# Minibinder variants against a barstar domain-containing protein

The site poses a mixed chemical problem: a binder must meet the exposed backbone of a β-strand while covering neighboring helices, where nonpolar side chains lie among acidic and basic ones. The target is a barstar (barnase inhibitor) domain-containing protein from Burkholderiaceae, and the sequence used may be one domain of it. All structures and effects on binding described here are computed, and none has been tested by experiment.

Target sequence: MTKVFVDTTEITDWPSFHRVFSHVFGFPAFYGNNMDAFVDCLSYLDDPEAAMTSLHVRPRETLAIQLGAVISFRRRCPDLFEALQDACAFVNWRRTREHEAALVALSYYD

Starting binder sequence: MSDREILSRIFDIILEALEKKKTLEELKEDIKNFLKEQGVPVIIFEEGNFAFFIVGDLGGNALIIAEKDDKGKVKEVSMLYVFK

This is the structural model for those sequences.
């Protein structure tokens, strides 16, 4: 399982959420800084030609998003934590409707 | 308890295990007992340093993968969740 590390200590609000994730994943310059855009970009993790991310997974591979300092993040930003989980679950739902493997997991590391 | 509340409590159990450096066995028992209390089916199996939790029907399906360190303490927990 491929892993990517996200330092959640830099996340305090919606703008910083989008800034941190767009930097880590290399979302395109036209990234709209909203959760629909977040879901759309992550949905192309296995499609390098779509150019929606700079990091990719192979077909049928799942990416683990490793959340650093996750205990603090959940306490400080419960709405952002929940929104991140919902977005990943929705990305995976899109994949399973197409009979594809789930694409993203969240990894809790402190 | 609603499905979302149950999922939230599973996260609380996971984060507490990380914070308090619980053993993988303690985490396994905590999750198993909570889900049994809620009537939520779970399949638990182990391989090497990992425990796998296949959790049904929380508005979706969840696979939880917990890894222990060389002292048996919970090192990392991953959750793969899919809306139903």

The 84-residue binder meets the target with two elements. Helix 1 lies against target residues including I71, R74, E82 and Y108. Strand 4 pairs with the backbone of target L106 and Y108, then continues toward the helix bearing A89 and W93. Each variant is made from, and compared with, the current lead, initially the starting design. All mutations are in the binder.

Variant 1. F83P replaces a phenylalanine at the end of strand 4 that rests against target D86, A89, F90 and W93. The variant ranks far better and becomes the current lead. Proline keeps only the contacts with A89 and W93; elsewhere, binder L15 loses target I71 and binder V82 loses target W93. The gain thus comes with less contact, possibly because a compact ring that restrains the backbone fits here more easily than a large aromatic one.

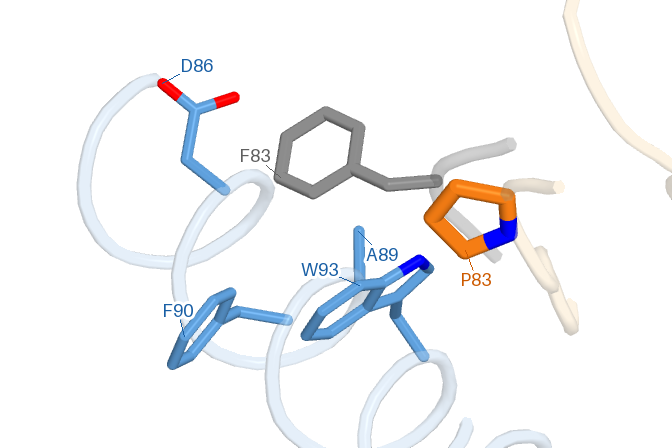
F83P, with the old side chain in gray, the new one in orange, and target D86, A89, F90 and W93 in blue. Only one of the repeated predictions is pictured each time, with dashes for its possible hydrogen bonds; the discussion ignores those that don't recur across predictions.

Variant 2. E19F and V82N are made together. In helix 1, E19 touches target I71 and forms a salt bridge with target R75, while V82 in strand 4 lies against target N92. Predicted binding is weaker, and the pair is not kept. F19 retains I71 but loses the salt bridge, and N82 only grazes target N92, T96 and A102. Either the lost charge pair or the looser packing could contribute.

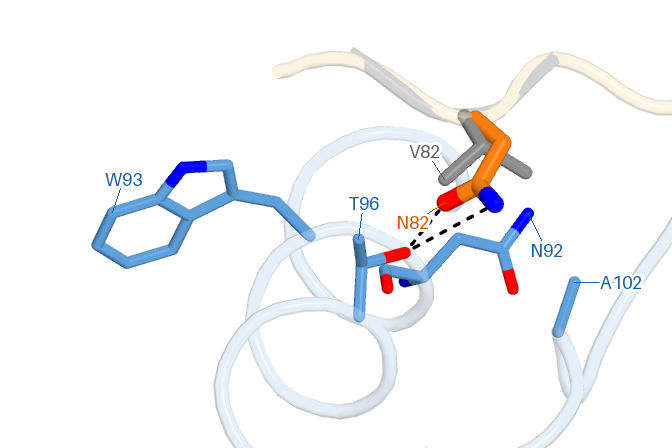
V82N with target N92, W93, T96 and A102.

Variant 3. L80V shortens a strand 4 side chain that contacts target T62, A102 and A105. The mutation is predicted to be harmless but brings no gain, so the current lead stands. Valine reaches only A105, which suggests that the outer contacts of leucine add little.

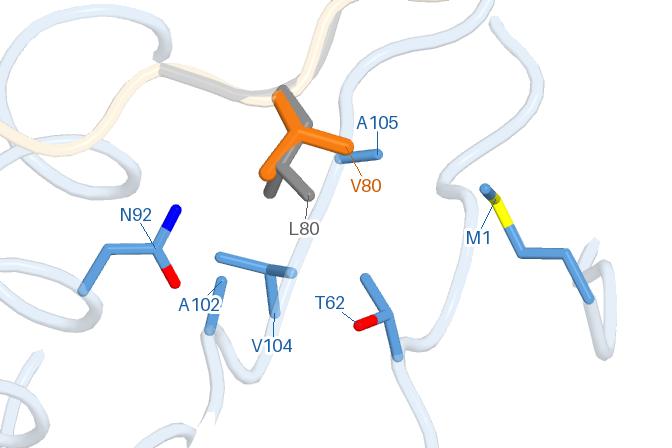
L80V with nearby target residues, including T62, A102 and A105.

Variant 4. M79R and V82E place two charges on strand 4, where M79 forms a backbone hydrogen bond with target L106 and V82 touches target N92. By the score this variant is far inferior, and both mutations are dropped. R79 preserves the backbone bond, while E82 lies against target A102 and hydrogen bonds to its backbone. These contacts do not explain the loss. Partly burying a charge without an opposite charge to pair with may be costly, but neither mutation is tested alone.

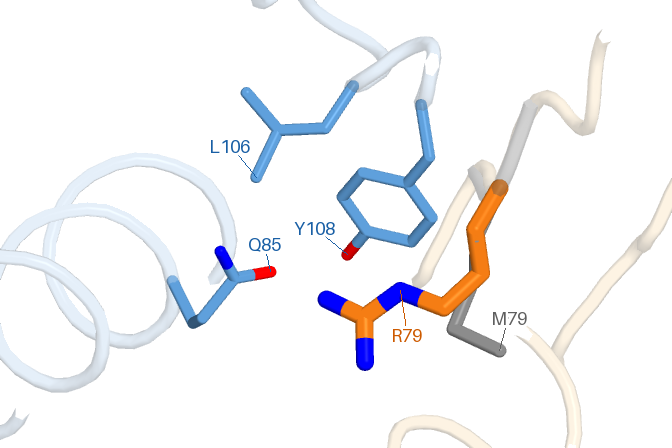
M79R with target Q85, L106 and Y108.

Variant 5. R4W is combined with M79Q. In helix 1, R4 lies against target E82 and forms salt bridges with it and with target D86; M79 pairs with the backbone of target L106. The ranking is essentially unchanged, and the current lead is retained. W4 loses the salt bridges and merely brushes target E82, Q85 and D86, whereas Q79 keeps the backbone bond and adds contact with target Y108. The salt bridges may be worth little, although the two mutations could also offset each other.

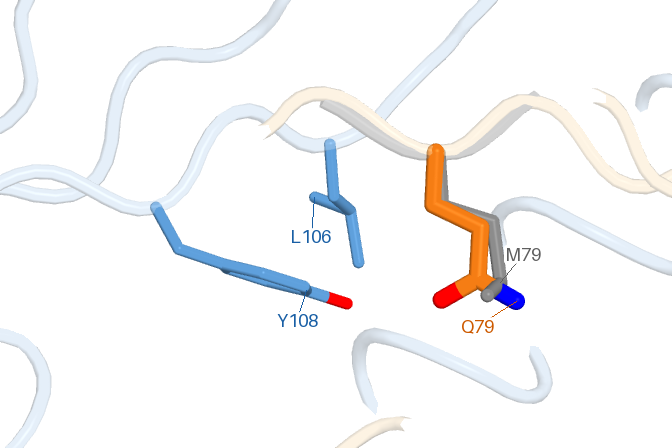
M79Q with target L106 and Y108.

Variant 6. E19K reverses the charge of the helix 1 residue that touches target I71 and pairs with target R75. Predicted binding is about the same, and E19 stays. Lysine still rests on I71 but forms no salt bridge. That charge pair therefore appears dispensable, which points tentatively to V82N as the liability in variant 2, though phenylalanine at position 19 may carry its own cost.

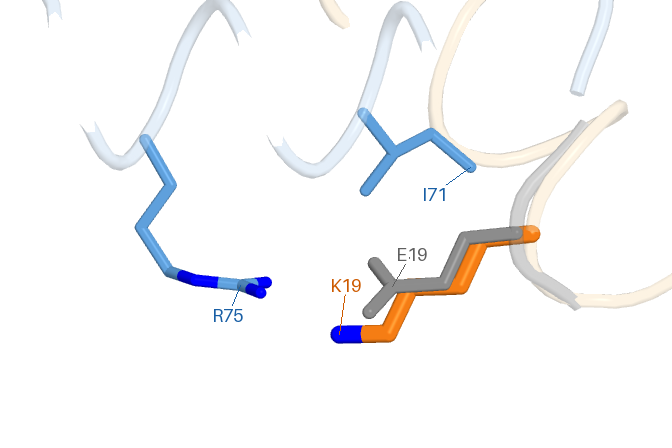
E19K with target I71 and R75.

Variant 7. V77M lengthens a strand 4 residue whose backbone hydrogen bonds to that of target Y108. The variant ranks worse and is set aside. Methionine makes the same bond, so the contacts offer no explanation. One possibility is that the short, β-branched valine, a shape that favors strands, supports the pairing better than a long, flexible chain.

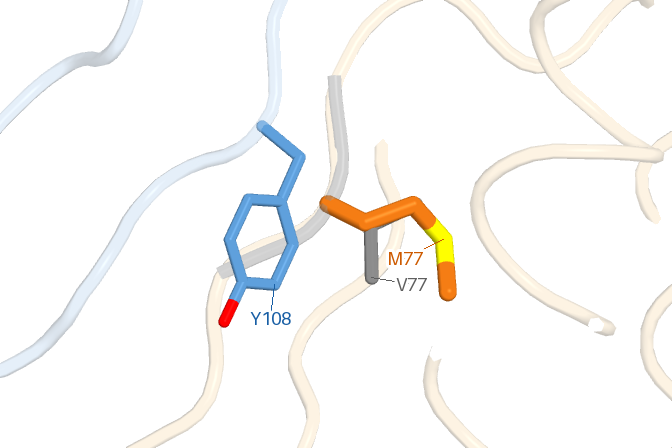
V77M with target Y108.

Variant 8. N61L exchanges a polar side chain for a nonpolar one in strand 3, at a position with no persistent target contact. The score does not separate it from the current lead, which is kept. Leucine also makes no lasting contact, consistent with a position outside the interface.

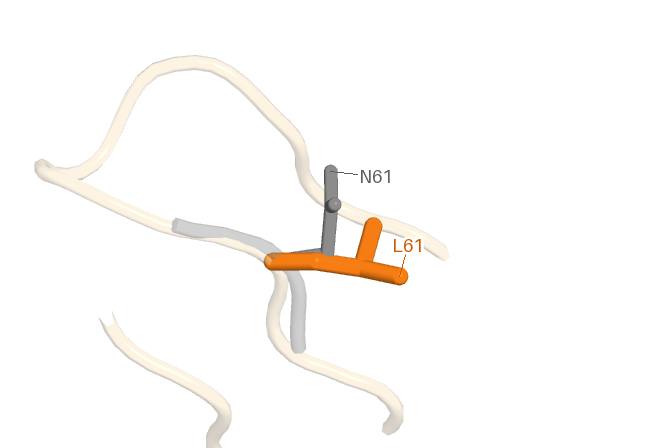
N61L, with no target residue near enough to be drawn.

Variant 9. K84W alters the last residue of the binder, whose backbone hydrogen bonds to target W93. The mutation is predicted to be neutral and is not carried forward. Tryptophan keeps that bond and adds no packing. Because the interaction uses the main chain, the identity of the side chain probably matters little.

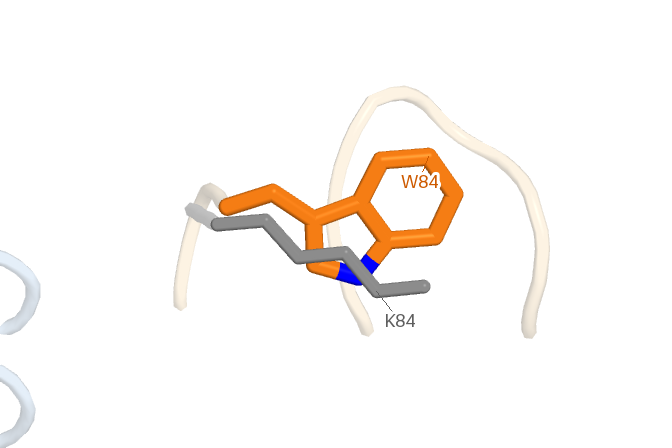
K84W, shown without target residues.

Variant 10. K28E and S78I are introduced together. K28 in helix 2 has no stable contact with the target, while S78 in strand 4 touches and hydrogen bonds to target S107. Predicted binding is stronger, and both mutations join F83P in the current lead. I78 gives up the hydrogen bond but lies against target M1 as well as S107; E28 has no stable contact either. Broader nonpolar packing and the strand preference of isoleucine are plausible causes, but an indirect effect of the charge reversal cannot be excluded.

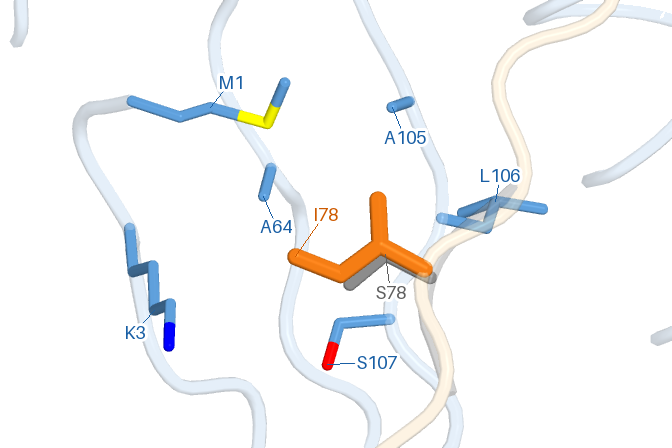
S78I with surrounding target residues, including M1, K3 and S107.

Variant 11. R4K substitutes another basic residue for the arginine that forms salt bridges with target E82 and D86. The variant ranks about level with the current lead, so R4 remains. Lysine makes both salt bridges and also lies against E82, suggesting that either cation suits this acidic patch.

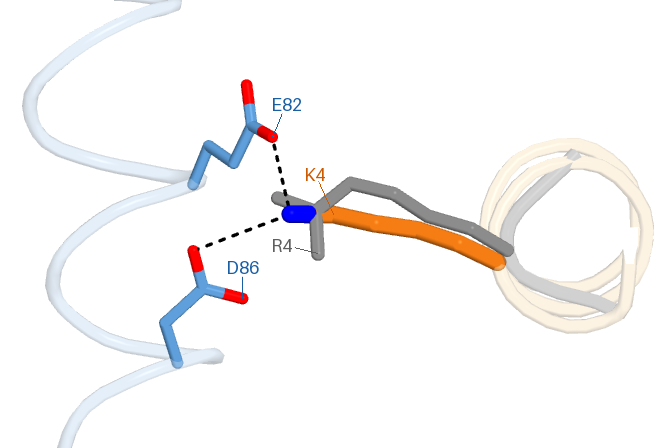
R4K with target E82 and D86.

Variant 12. P83Y puts an aromatic ring in place of the proline that contacts target A89 and W93. This mutation is predicted to be harmful, and proline is retained. Tyrosine touches target A89, F90 and W93 and hydrogen bonds to target D86, while binder V82 gains contact with target T96. As with phenylalanine, wider contact accompanies a poorer rank, supporting the inference that compactness or backbone restraint matters more here.

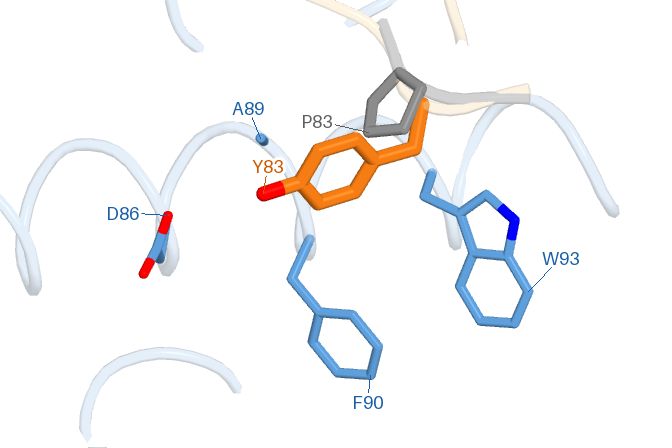
P83Y with target D86, A89, F90 and W93.

Variant 13. M79V and Y81Q both alter strand 4. M79 pairs with the backbone of target L106, and Y81 rests on target A89 while its backbone hydrogen bonds to target N92. Predicted binding scarcely changes, and neither mutation is adopted. The new residues preserve all of these interactions; V79 adds contact with target Y108, and binder V82 loses contact with N92. Unless the effects cancel, both positions seem to accept other uncharged side chains while the backbone bonds persist.

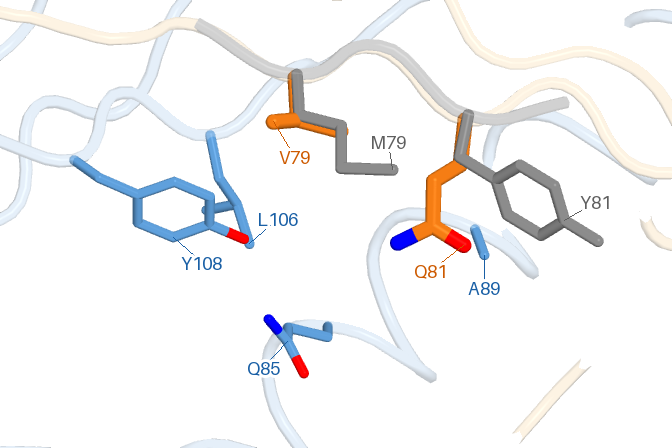
M79V and Y81Q with target Q85, A89, L106 and Y108.

Variant 14. V77K introduces a long, basic side chain where valine pairs with the backbone of target Y108. It ranks far worse, leaving the current lead in place. The backbone bond survives and binder V82 gains contact with target T96, so no lost contact accounts for the result. Lysine, like methionine, lacks β-branching, and its charge may add a penalty if partly shielded from water.

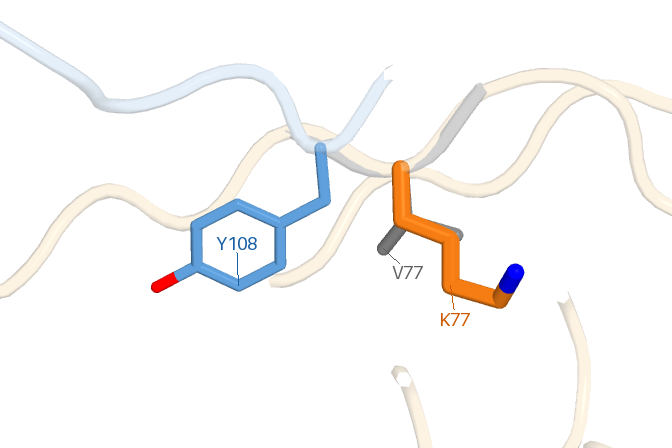
V77K with target Y108.

Variant 15. F11R replaces a helix 1 phenylalanine that, in the current lead, touches only target Y108. The variant is superior by the score, and the mutation is carried forward. R11 lies against target F81, Q85 and Y108 and hydrogen bonds to the latter two. Binder S8 also gains a hydrogen bond to target E82, and binder M79 gains contact with Y108, while binder V82 loses target N92. Arginine probably suits this partly polar surface because its aliphatic stem can pack against rings while its tip donates hydrogen bonds.

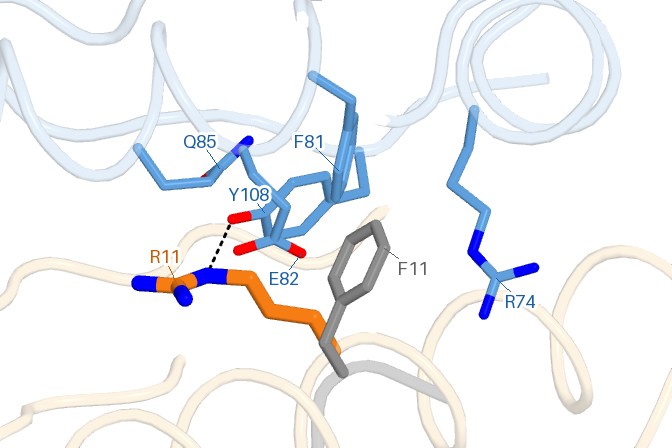
F11R with target R74, F81, E82, Q85 and Y108.

Variant 16. V77T swaps a methyl group for a hydroxyl on the residue that pairs with target Y108. No clear change in binding is predicted, and valine stays. Threonine keeps the backbone bond, although binder M79 loses its contact with Y108. Set beside methionine and lysine, this result suggests that position 77 depends more on a small, β-branched shape than on being strictly nonpolar.

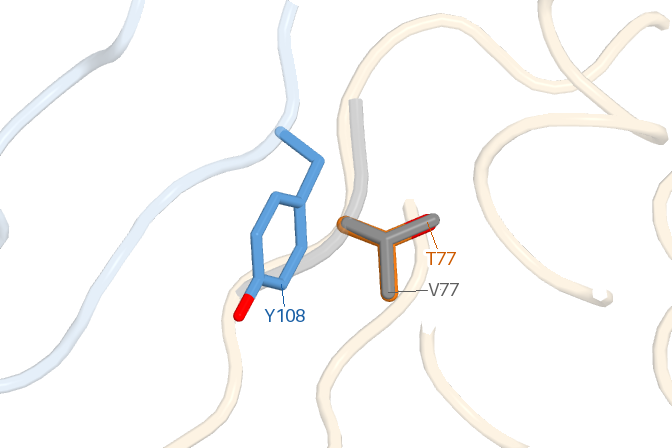
V77T with target Y108.

The best design overall is variant 15, which carries F11R, K28E, S78I and F83P. It ranks far better than the starting design, and its interface is predicted with confidence.

Final binder sequence: MSDREILSRIRDIILEALEKKKTLEELEEDIKNFLKEQGVPVIIFEEGNFAFFIVGDLGGNALIIAEKDDKGKVKEVIMLYVPK

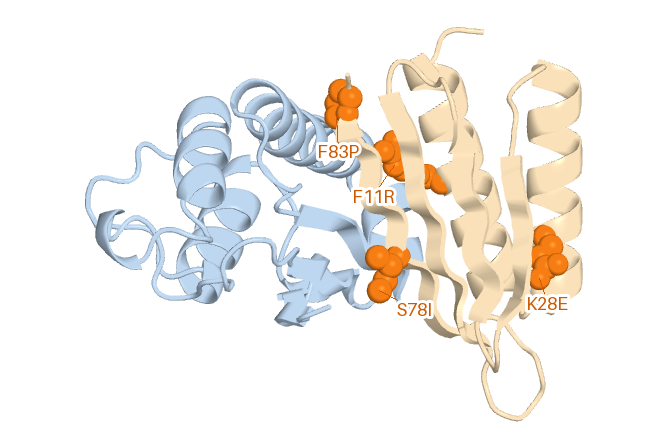
The final complex, with the target in pale blue, the binder in pale orange, and side chains that differ from the start as orange spheres.

The predictions favor a binder that pairs with target Y108 and L106 through the backbone of positions 77 and 79. Position 77 does best with a small, β-branched residue, either valine or threonine, while position 79 appears to accept methionine, glutamine or valine. Isoleucine at 78, against target M1 and S107, is favored, though it is tested only together with K28E. Leucine or valine serves at 80, and proline is preferred at 83, beside target A89 and W93.

On helix 1, the predictions favor arginine at 11, which offers both packing and hydrogen bonds to target Q85 and Y108. Binder I14, L15 and L18 give nonpolar cover to that tyrosine, and binder D12 pairs with target R74, although none of these is varied. The salt bridge at position 19, and perhaps those at position 4, seem less important. The changes to avoid are long or charged side chains at 77, large aromatic rings at 83 and, less certainly because they occur only in double mutants, a charge at 79 or a polar or charged residue at 82.